Interviewer: The target is a ParB-like nuclease, with this sequence: MAVKWLDEPETHDYDAAAAYLSMLAENDSVDGTVASLKAAKPVFRKAKDILRAADLKLLPETNAHVRSDLAKISDGKKLSPILLVRGSAVGGFPLQIADGYHRVCASYLTDENTDIPCHLVSWQ

The starting minibinder is: QTEREEERAERERIIAELVRELREARRAARRTGSPEAKRRYFQLLQLVKANYPEAFEVIYAEVKQ

Modelled complex:
């Protein structure tokens, strides 16, 4: 069974990313970063690389949102690409999954070798 | 059933604790700006949003004001 992906994120994915990033940075930076995410071309990453860079663990199938994403995959529905913001080695903070953490986990649980489409940008 | 009520009560206690922890972590990160404080806050925020979105929404509403 292969994970299927939309060509582009949806409006609500960017809204979710904005809400998350607003907890981490001021409005000007959030707006610039989200605009950059909308303008980015996709890159492809493995789930294990995303999770390691983000310093996050694999969420289990018992997580309700992971289970919901697994059901979408099983039904042949497409998932939105992942929205990522680079971390900083100098600043000491990891990659941010601004939107799509549960989708990364569900993709891993389906096929750990899936090439996951991501919009990956730097903080603006 | 009583088990369901106890599970809801326990989740509510966890949410309240996580909201308190998030507030403290955010304050520390903003006050110090240190890499360690920011890393702790960023990691906690992602884990809370992923597992306890109710707690994330409480803090988000406060920050949005």
């Amino acid at each position: 069974m292969a994970v299927k992906w939309l060509d582009e994120p949806e409006t609500h994915d960017y809204d979710a990313a904005a809400a998350y990033l607003s907890m981490l940075a001021e409005n000007d930076s959030v707006d610039g970063t989200v605009a950059s995410l909308k303008a980015a071309k996709p890159v492809f990453r493995k789930a294990k690389d995303i999770l390691r860079a983000a310093d996050l663990k694999l969420l289990p199938e018992t997580n309700a949102h992971v289970r919901s994403d697994l059901a979408k995959i099983s039904d042949g529905k497409k998932l939105s690409p992942i929205l990522l913001v680079r971390g900083s080695a100098v600043g000491g903070f990891p990659l941010q999954i601004a939107d799509g953490y549960h989708r990364v986990c569900a993709s891993y649980l389906t096929d750990e070798n899936t090439d996951i489409p991501c919009h990956l940008v730097s903080w603006q | 059933q009583t088990e369901r009520e106890e599970e809801r009560a326990e989740r509510e206690r966890i949410i309240a604790e996580l909201v308190r922890e998030l507030r403290e972590a955010r304050r520390a990160a903003r006050r110090t700006g240190s890499p360690e404080a920011k890393r702790r806050y960023f990691q906690l925020l992602q884990l809370v949003k992923a597992n306890y979105p109710e707690a994330f929404e409480v803090i988000y509403a406060e920050v949005k004001q």

Designer: All structures and binding outcomes here are computed predictions, not measurements.

Interviewer: What is your verdict on R30K+Y60D: a help, a hindrance, or neither?

Designer: A large hindrance to predicted binding, so the starting design remains the incumbent. Binder Arg30, in helix 1, forms a salt bridge with target Glu26, while binder Tyr60, in helix 3, rests against target Ala19 and Met23. The variant cannot be placed reliably on the target. Lysine keeps the positive charge, whereas aspartate puts a charge beside nonpolar residues. That makes Y60D the likelier culprit, though the pair cannot prove it.

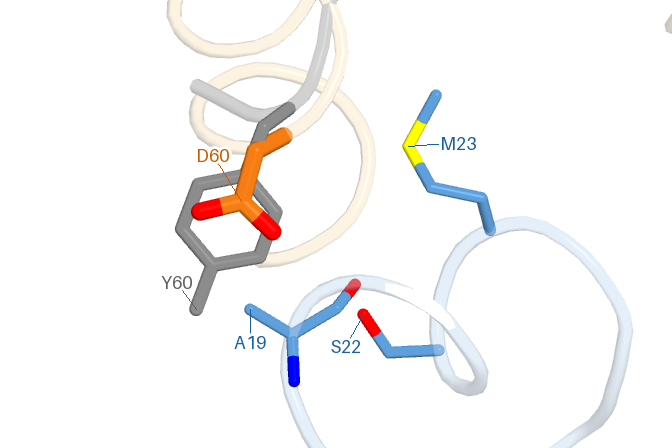
Y60D beside target Ala19, Ser22 and Met23, with the old side chain gray, the new one orange and target residues blue. Dashes in these pictures mark polar contacts in a single prediction; the text goes by what most predictions agree on, which may be fewer bonds.

Interviewer: Does P35H+F56L make this a weaker binder?

Designer: Yes, far weaker in the prediction, with no dependable binding arrangement. Binder Pro35, early in helix 2, sits against target Gly91, and binder Phe56, in helix 3, meets target Tyr20 and Met23. Histidine may crowd the glycine loop, or leucine may cover less surface than the ring. Both are dropped.

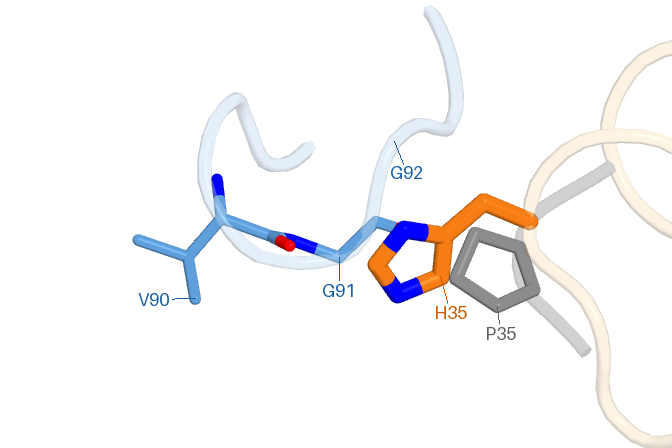
P35H near target Val90, Gly91 and Gly92.

Interviewer: Is binding enhanced by Y60K+K64H?

Designer: No, predicted binding is diminished. Binder Lys60 still reaches target Met23 but gives up the tyrosine's contact with target Ala19. Binder His64 gains a hydrogen bond to target Ser22, where lysine has no stable partner, while binder Gln46 loses its hydrogen bond to target Tyr20. The losses seem to outweigh the gain.

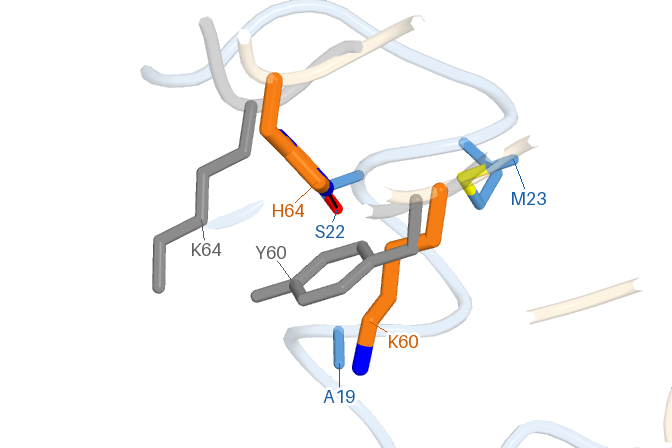
Y60K+K64H with target Ala19, Ser22 and Met23.

Interviewer: If R26E+Y41K were made, would binding suffer?

Designer: Yes, it is predicted to suffer badly. Binder Arg26, in helix 1, only grazes target Met23. Binder Tyr41, in helix 2, hydrogen-bonds to that methionine's backbone and leans on target Leu24. The variant yields no trustworthy complex. Losing the tyrosine's double role is a plausible cause, but the charge reversal could also contribute.

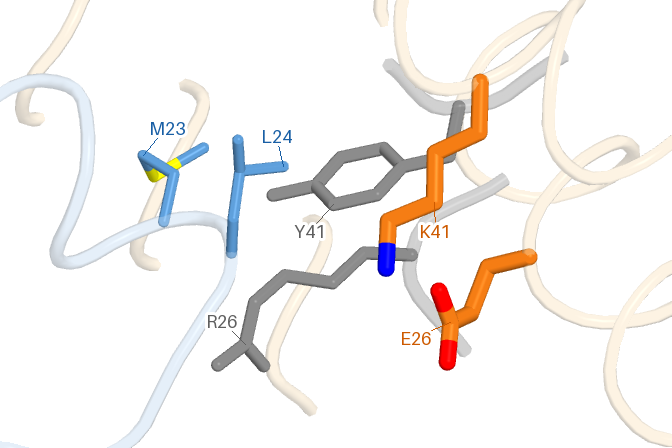
R26E+Y41K with target Met23 and Leu24.

Interviewer: Is Y60F a help, a hindrance, or neither?

Designer: Neither, really: computed binding is about the same, and the incumbent keeps tyrosine. Binder Phe60 covers target Ala19 and Met23 just as tyrosine does. Since the two differ only by a hydroxyl, the ring appears to be the useful part.

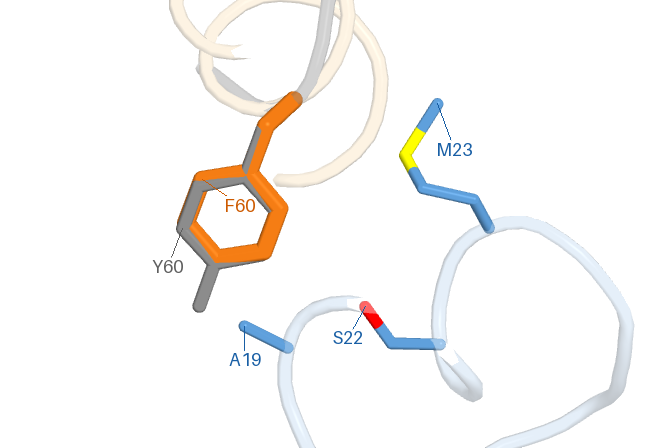
Y60F next to target Ala19, Ser22 and Met23.

Interviewer: Can you tell me whether Y60K alone weakens the binder?

Designer: It does, greatly, by prediction. The binder loses its ring against target Ala19 and Met23, and no reliable placement emerges. A flexible, charged chain seems a poor substitute on that nonpolar patch. The same mutation fares less badly alongside K64H, suggesting that the histidine's bond to target Ser22 partly compensates.

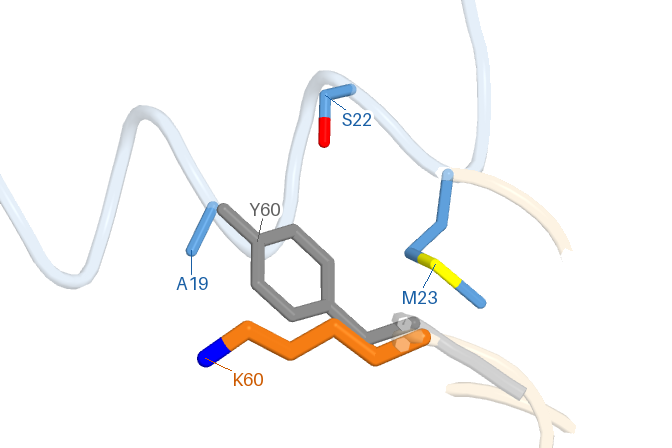
Y60K alongside target Ala19, Ser22 and Met23.

Interviewer: Does the F42Y+F56A variant enhance binding?

Designer: No, modelled binding is sharply diminished, and the binder's position becomes uncertain. Binder Phe42, in helix 2, nestles among target Leu24, Phe93 and Gln96, where an added hydroxyl might be hard to accommodate. Alanine at binder position 56 removes the ring lying against target Tyr20 and Met23. Either mutation could be responsible.

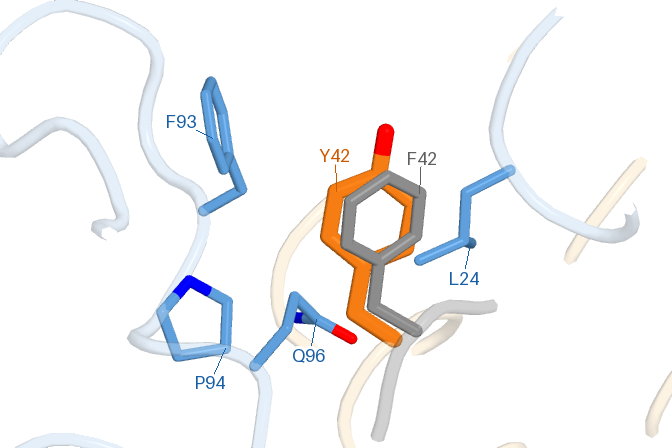
F42Y among target Leu24, Phe93, Pro94 and Gln96.

Interviewer: Would binding suffer with L47Q?

Designer: Yes, it is expected to suffer. Binder Leu47, in helix 2, lies against target Leu56, whereas glutamine finds no lasting contact. Neighbouring binder Gln46 also loses its hydrogen bond to target Tyr20, so the cost may involve disturbing that neighbour as well as removing the leucine.

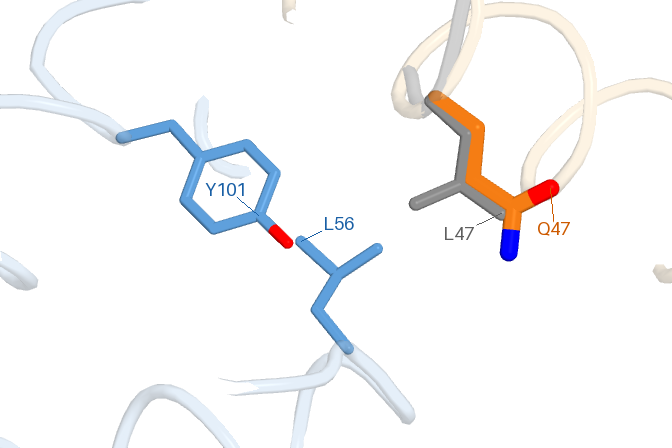
L47Q near target Leu56 and Tyr101.

Interviewer: And your verdict on S34T+L47E?

Designer: A help to predicted binding, and this variant becomes the incumbent. Binder position 34, in a loop, has no steady target partner as serine or threonine. Binder Glu47 only brushes target Leu56, so the leucine's closer packing is evidently dispensable here. The contacts do not explain the gain, and neither mutation can take sole credit.

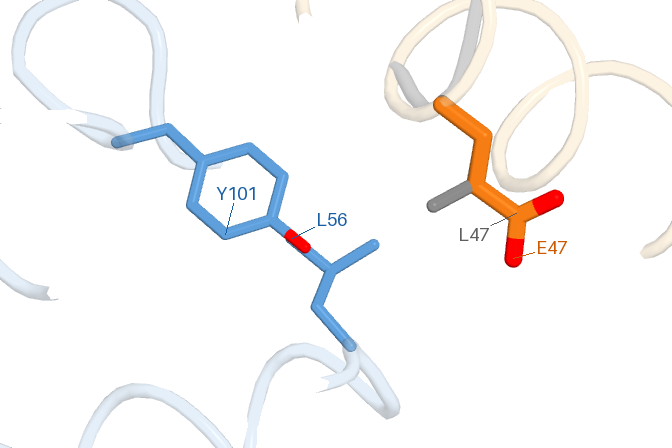
L47E near target Leu56 and Tyr101.

Interviewer: Does Y41W make that incumbent a weaker binder?

Designer: Yes, a weaker one as modelled, so tyrosine stays. Binder Trp41 keeps the hydrogen bond to the backbone of target Met23 and the contact with target Leu24, and adds packing against the methionine. Those contacts do not account for the decline, although the larger ring might fit less comfortably.

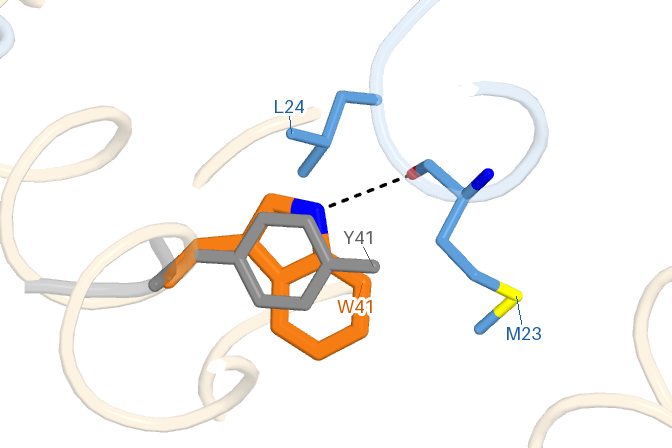
Y41W beside target Met23 and Leu24.

Interviewer: Is binding enhanced by R4E+T32S?

Designer: No, it is predicted to be diminished. Both positions lie in binder helix 1, and neither holds a target contact before or after. Binder Arg39 even gains a hydrogen bond to the backbone of target Gly92. Altered charge or helix stability might matter, but the interface offers no explanation.

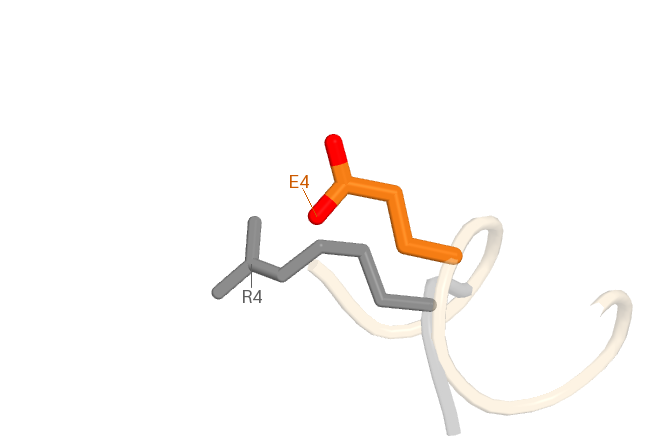
R4E, with no target residue close enough to be drawn.

Interviewer: If I59L were made, would binding suffer?

Designer: No, predicted binding would actually improve, and the mutation joins the incumbent. Binder position 59, in helix 3, contacts target Met23 with either side chain. Leucine branches farther from the backbone, which may fit the methionine better and generally suits a helix. That is inference, since the contact partner is unchanged.

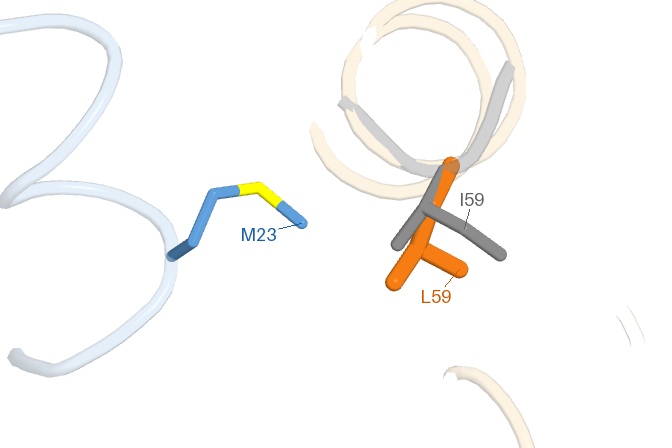
I59L next to target Met23.

Interviewer: Does Q43N+V58A help, hinder, or do neither?

Designer: It helps in the prediction, and both mutations are carried forward. In helix 2, binder Gln43 hydrogen-bonds to the backbone of target Asp55, while the shorter Asn43 bonds to its side chain. Binder Arg39 also gains packing against target Pro94. Binder position 58, in helix 3, has no steady contact either way. A better fit around the aspartate is plausible, but alanine could contribute by favoring the helix.

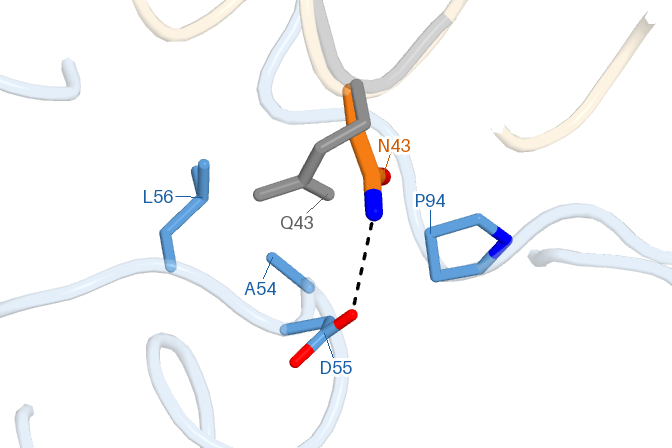
Q43N with target Ala54, Asp55, Leu56 and Pro94.

Interviewer: Is the binder weaker with A50L+F56A?

Designer: Yes, it is predicted to be far weaker, with no credible docked arrangement. Binder Ala50, in helix 2, tucks against target Tyr101 while its backbone hydrogen-bonds to target Asn63 and His102. Leucine may be too bulky for so close an approach. Yet the variant also strips binder Phe56 from target Tyr20 and Met23, and every pair replacing that ring so far fares very poorly.

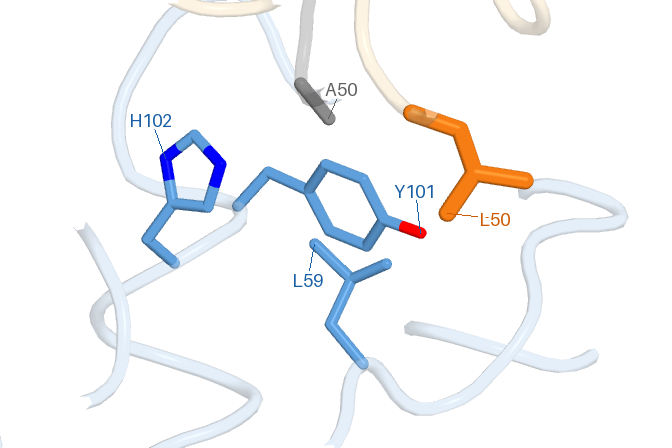
A50L near target Leu59, Tyr101 and His102.

Interviewer: Does R39Q enhance binding?

Designer: No, computed binding is greatly diminished. Binder Arg39, in helix 2, forms a salt bridge with target Asp55 and lies along target Pro94. The shorter, neutral glutamine only skims those residues and target Gly92. Meanwhile, binder Gln46 gains a hydrogen bond to target Gln96 but loses contact with target Tyr101. This single mutation suggests that arginine's charge and reach both matter.

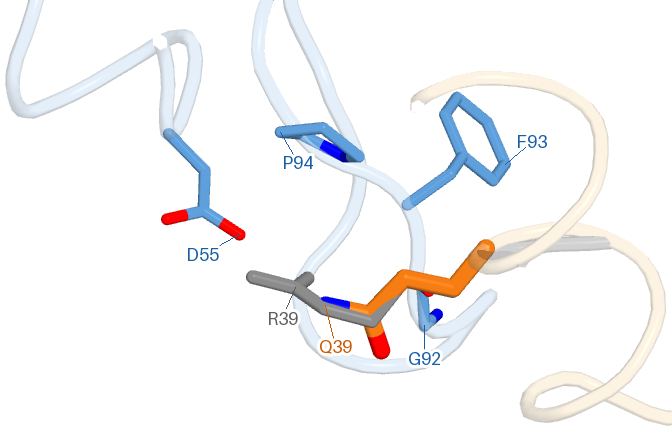
R39Q with target Asp55, Gly92, Phe93 and Pro94.

Interviewer: Would K38T make binding suffer?

Designer: No, it is expected to hold steady, and the incumbent keeps lysine. Binder Lys38, in helix 2, scarcely reaches target Gly91. Threonine settles against target Phe93, and binder Arg39 adds a hydrogen bond to the backbone of target Gly92. These extra contacts bring no clear benefit.

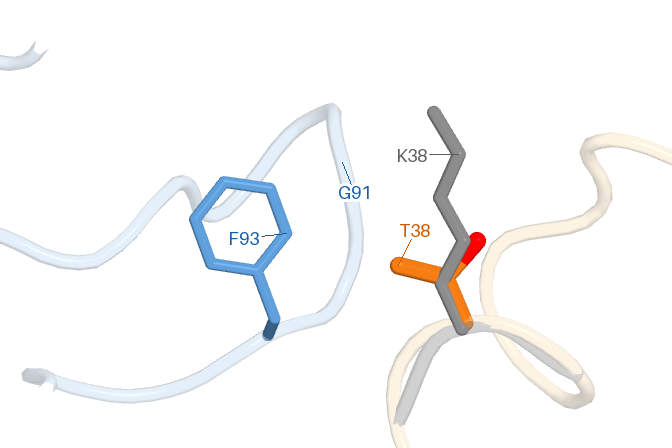
K38T beside target Gly91 and Phe93.

Interviewer: What is your verdict on Y60Q?

Designer: A large hindrance to predicted binding. Binder Gln60 retains contact with target Met23 but not target Ala19. Elsewhere, binder Pro35 and Ala50 gain packing against target Gly92 and His102 respectively, while binder Arg39 loses its packing against target Pro94. Glutamine is neutral, so avoiding charge at position 60 seems insufficient without the ring's broad nonpolar face.

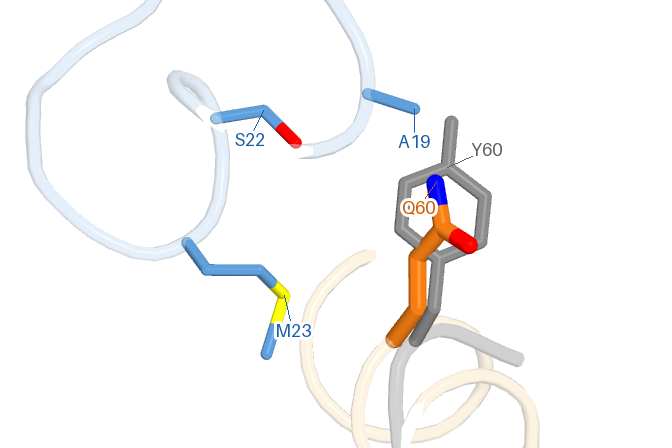
Y60Q beside target Ala19, Ser22 and Met23.

Interviewer: Which design comes out best overall?

Designer: The one carrying S34T+Q43N+L47E+V58A+I59L. It is predicted to bind far better than the start, with a confidently modelled interface. Its sequence is: QTEREEERAERERIIAELVRELREARRAARRTGTPEAKRRYFNLLQEVKANYPEAFEALYAEVKQ

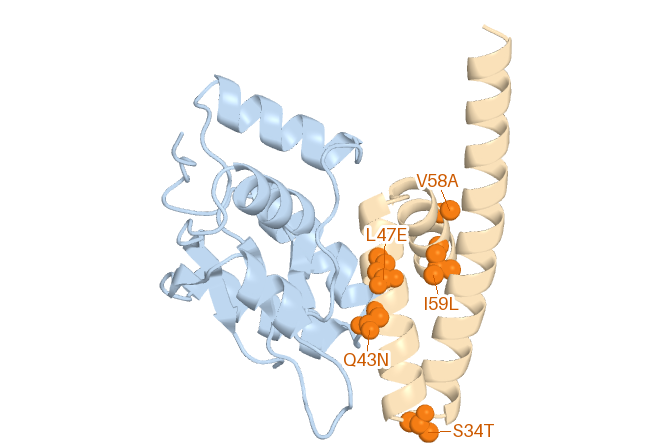
The whole final complex, with the target pale blue, the binder pale orange and side chains that differ from the start as orange spheres.

Interviewer: What does this target want from a binder?

Designer: The predictions favor nonpolar cover over target Ala19, Tyr20, Met23 and Leu24, supplied by binder Tyr41, Phe42, Leu45, Phe56, Leu59, Tyr60 and Val63. On the binder, they prefer tyrosine or phenylalanine at 60, leucine over isoleucine at 59, and tyrosine over tryptophan at 41.

They also favor polar partners around that patch, most clearly binder Arg39 against target Asp55, accompanied by binder Asn43. The best model pairs binder Arg30 with target Glu26, binder Gln46 with target Tyr20 and the Ile97 backbone, and the binder's Ala50 backbone and Asn51 with target Asn63.

They argue against aspartate, lysine or glutamine at binder position 60, and glutamine at 39 or 47. Replacing binder Phe56 or enlarging Ala50 looks risky too, though that evidence comes only from paired mutations. Added contacts alone do not ensure better predicted binding, so preserve the aromatic cover and the salt bridge to target Asp55 first.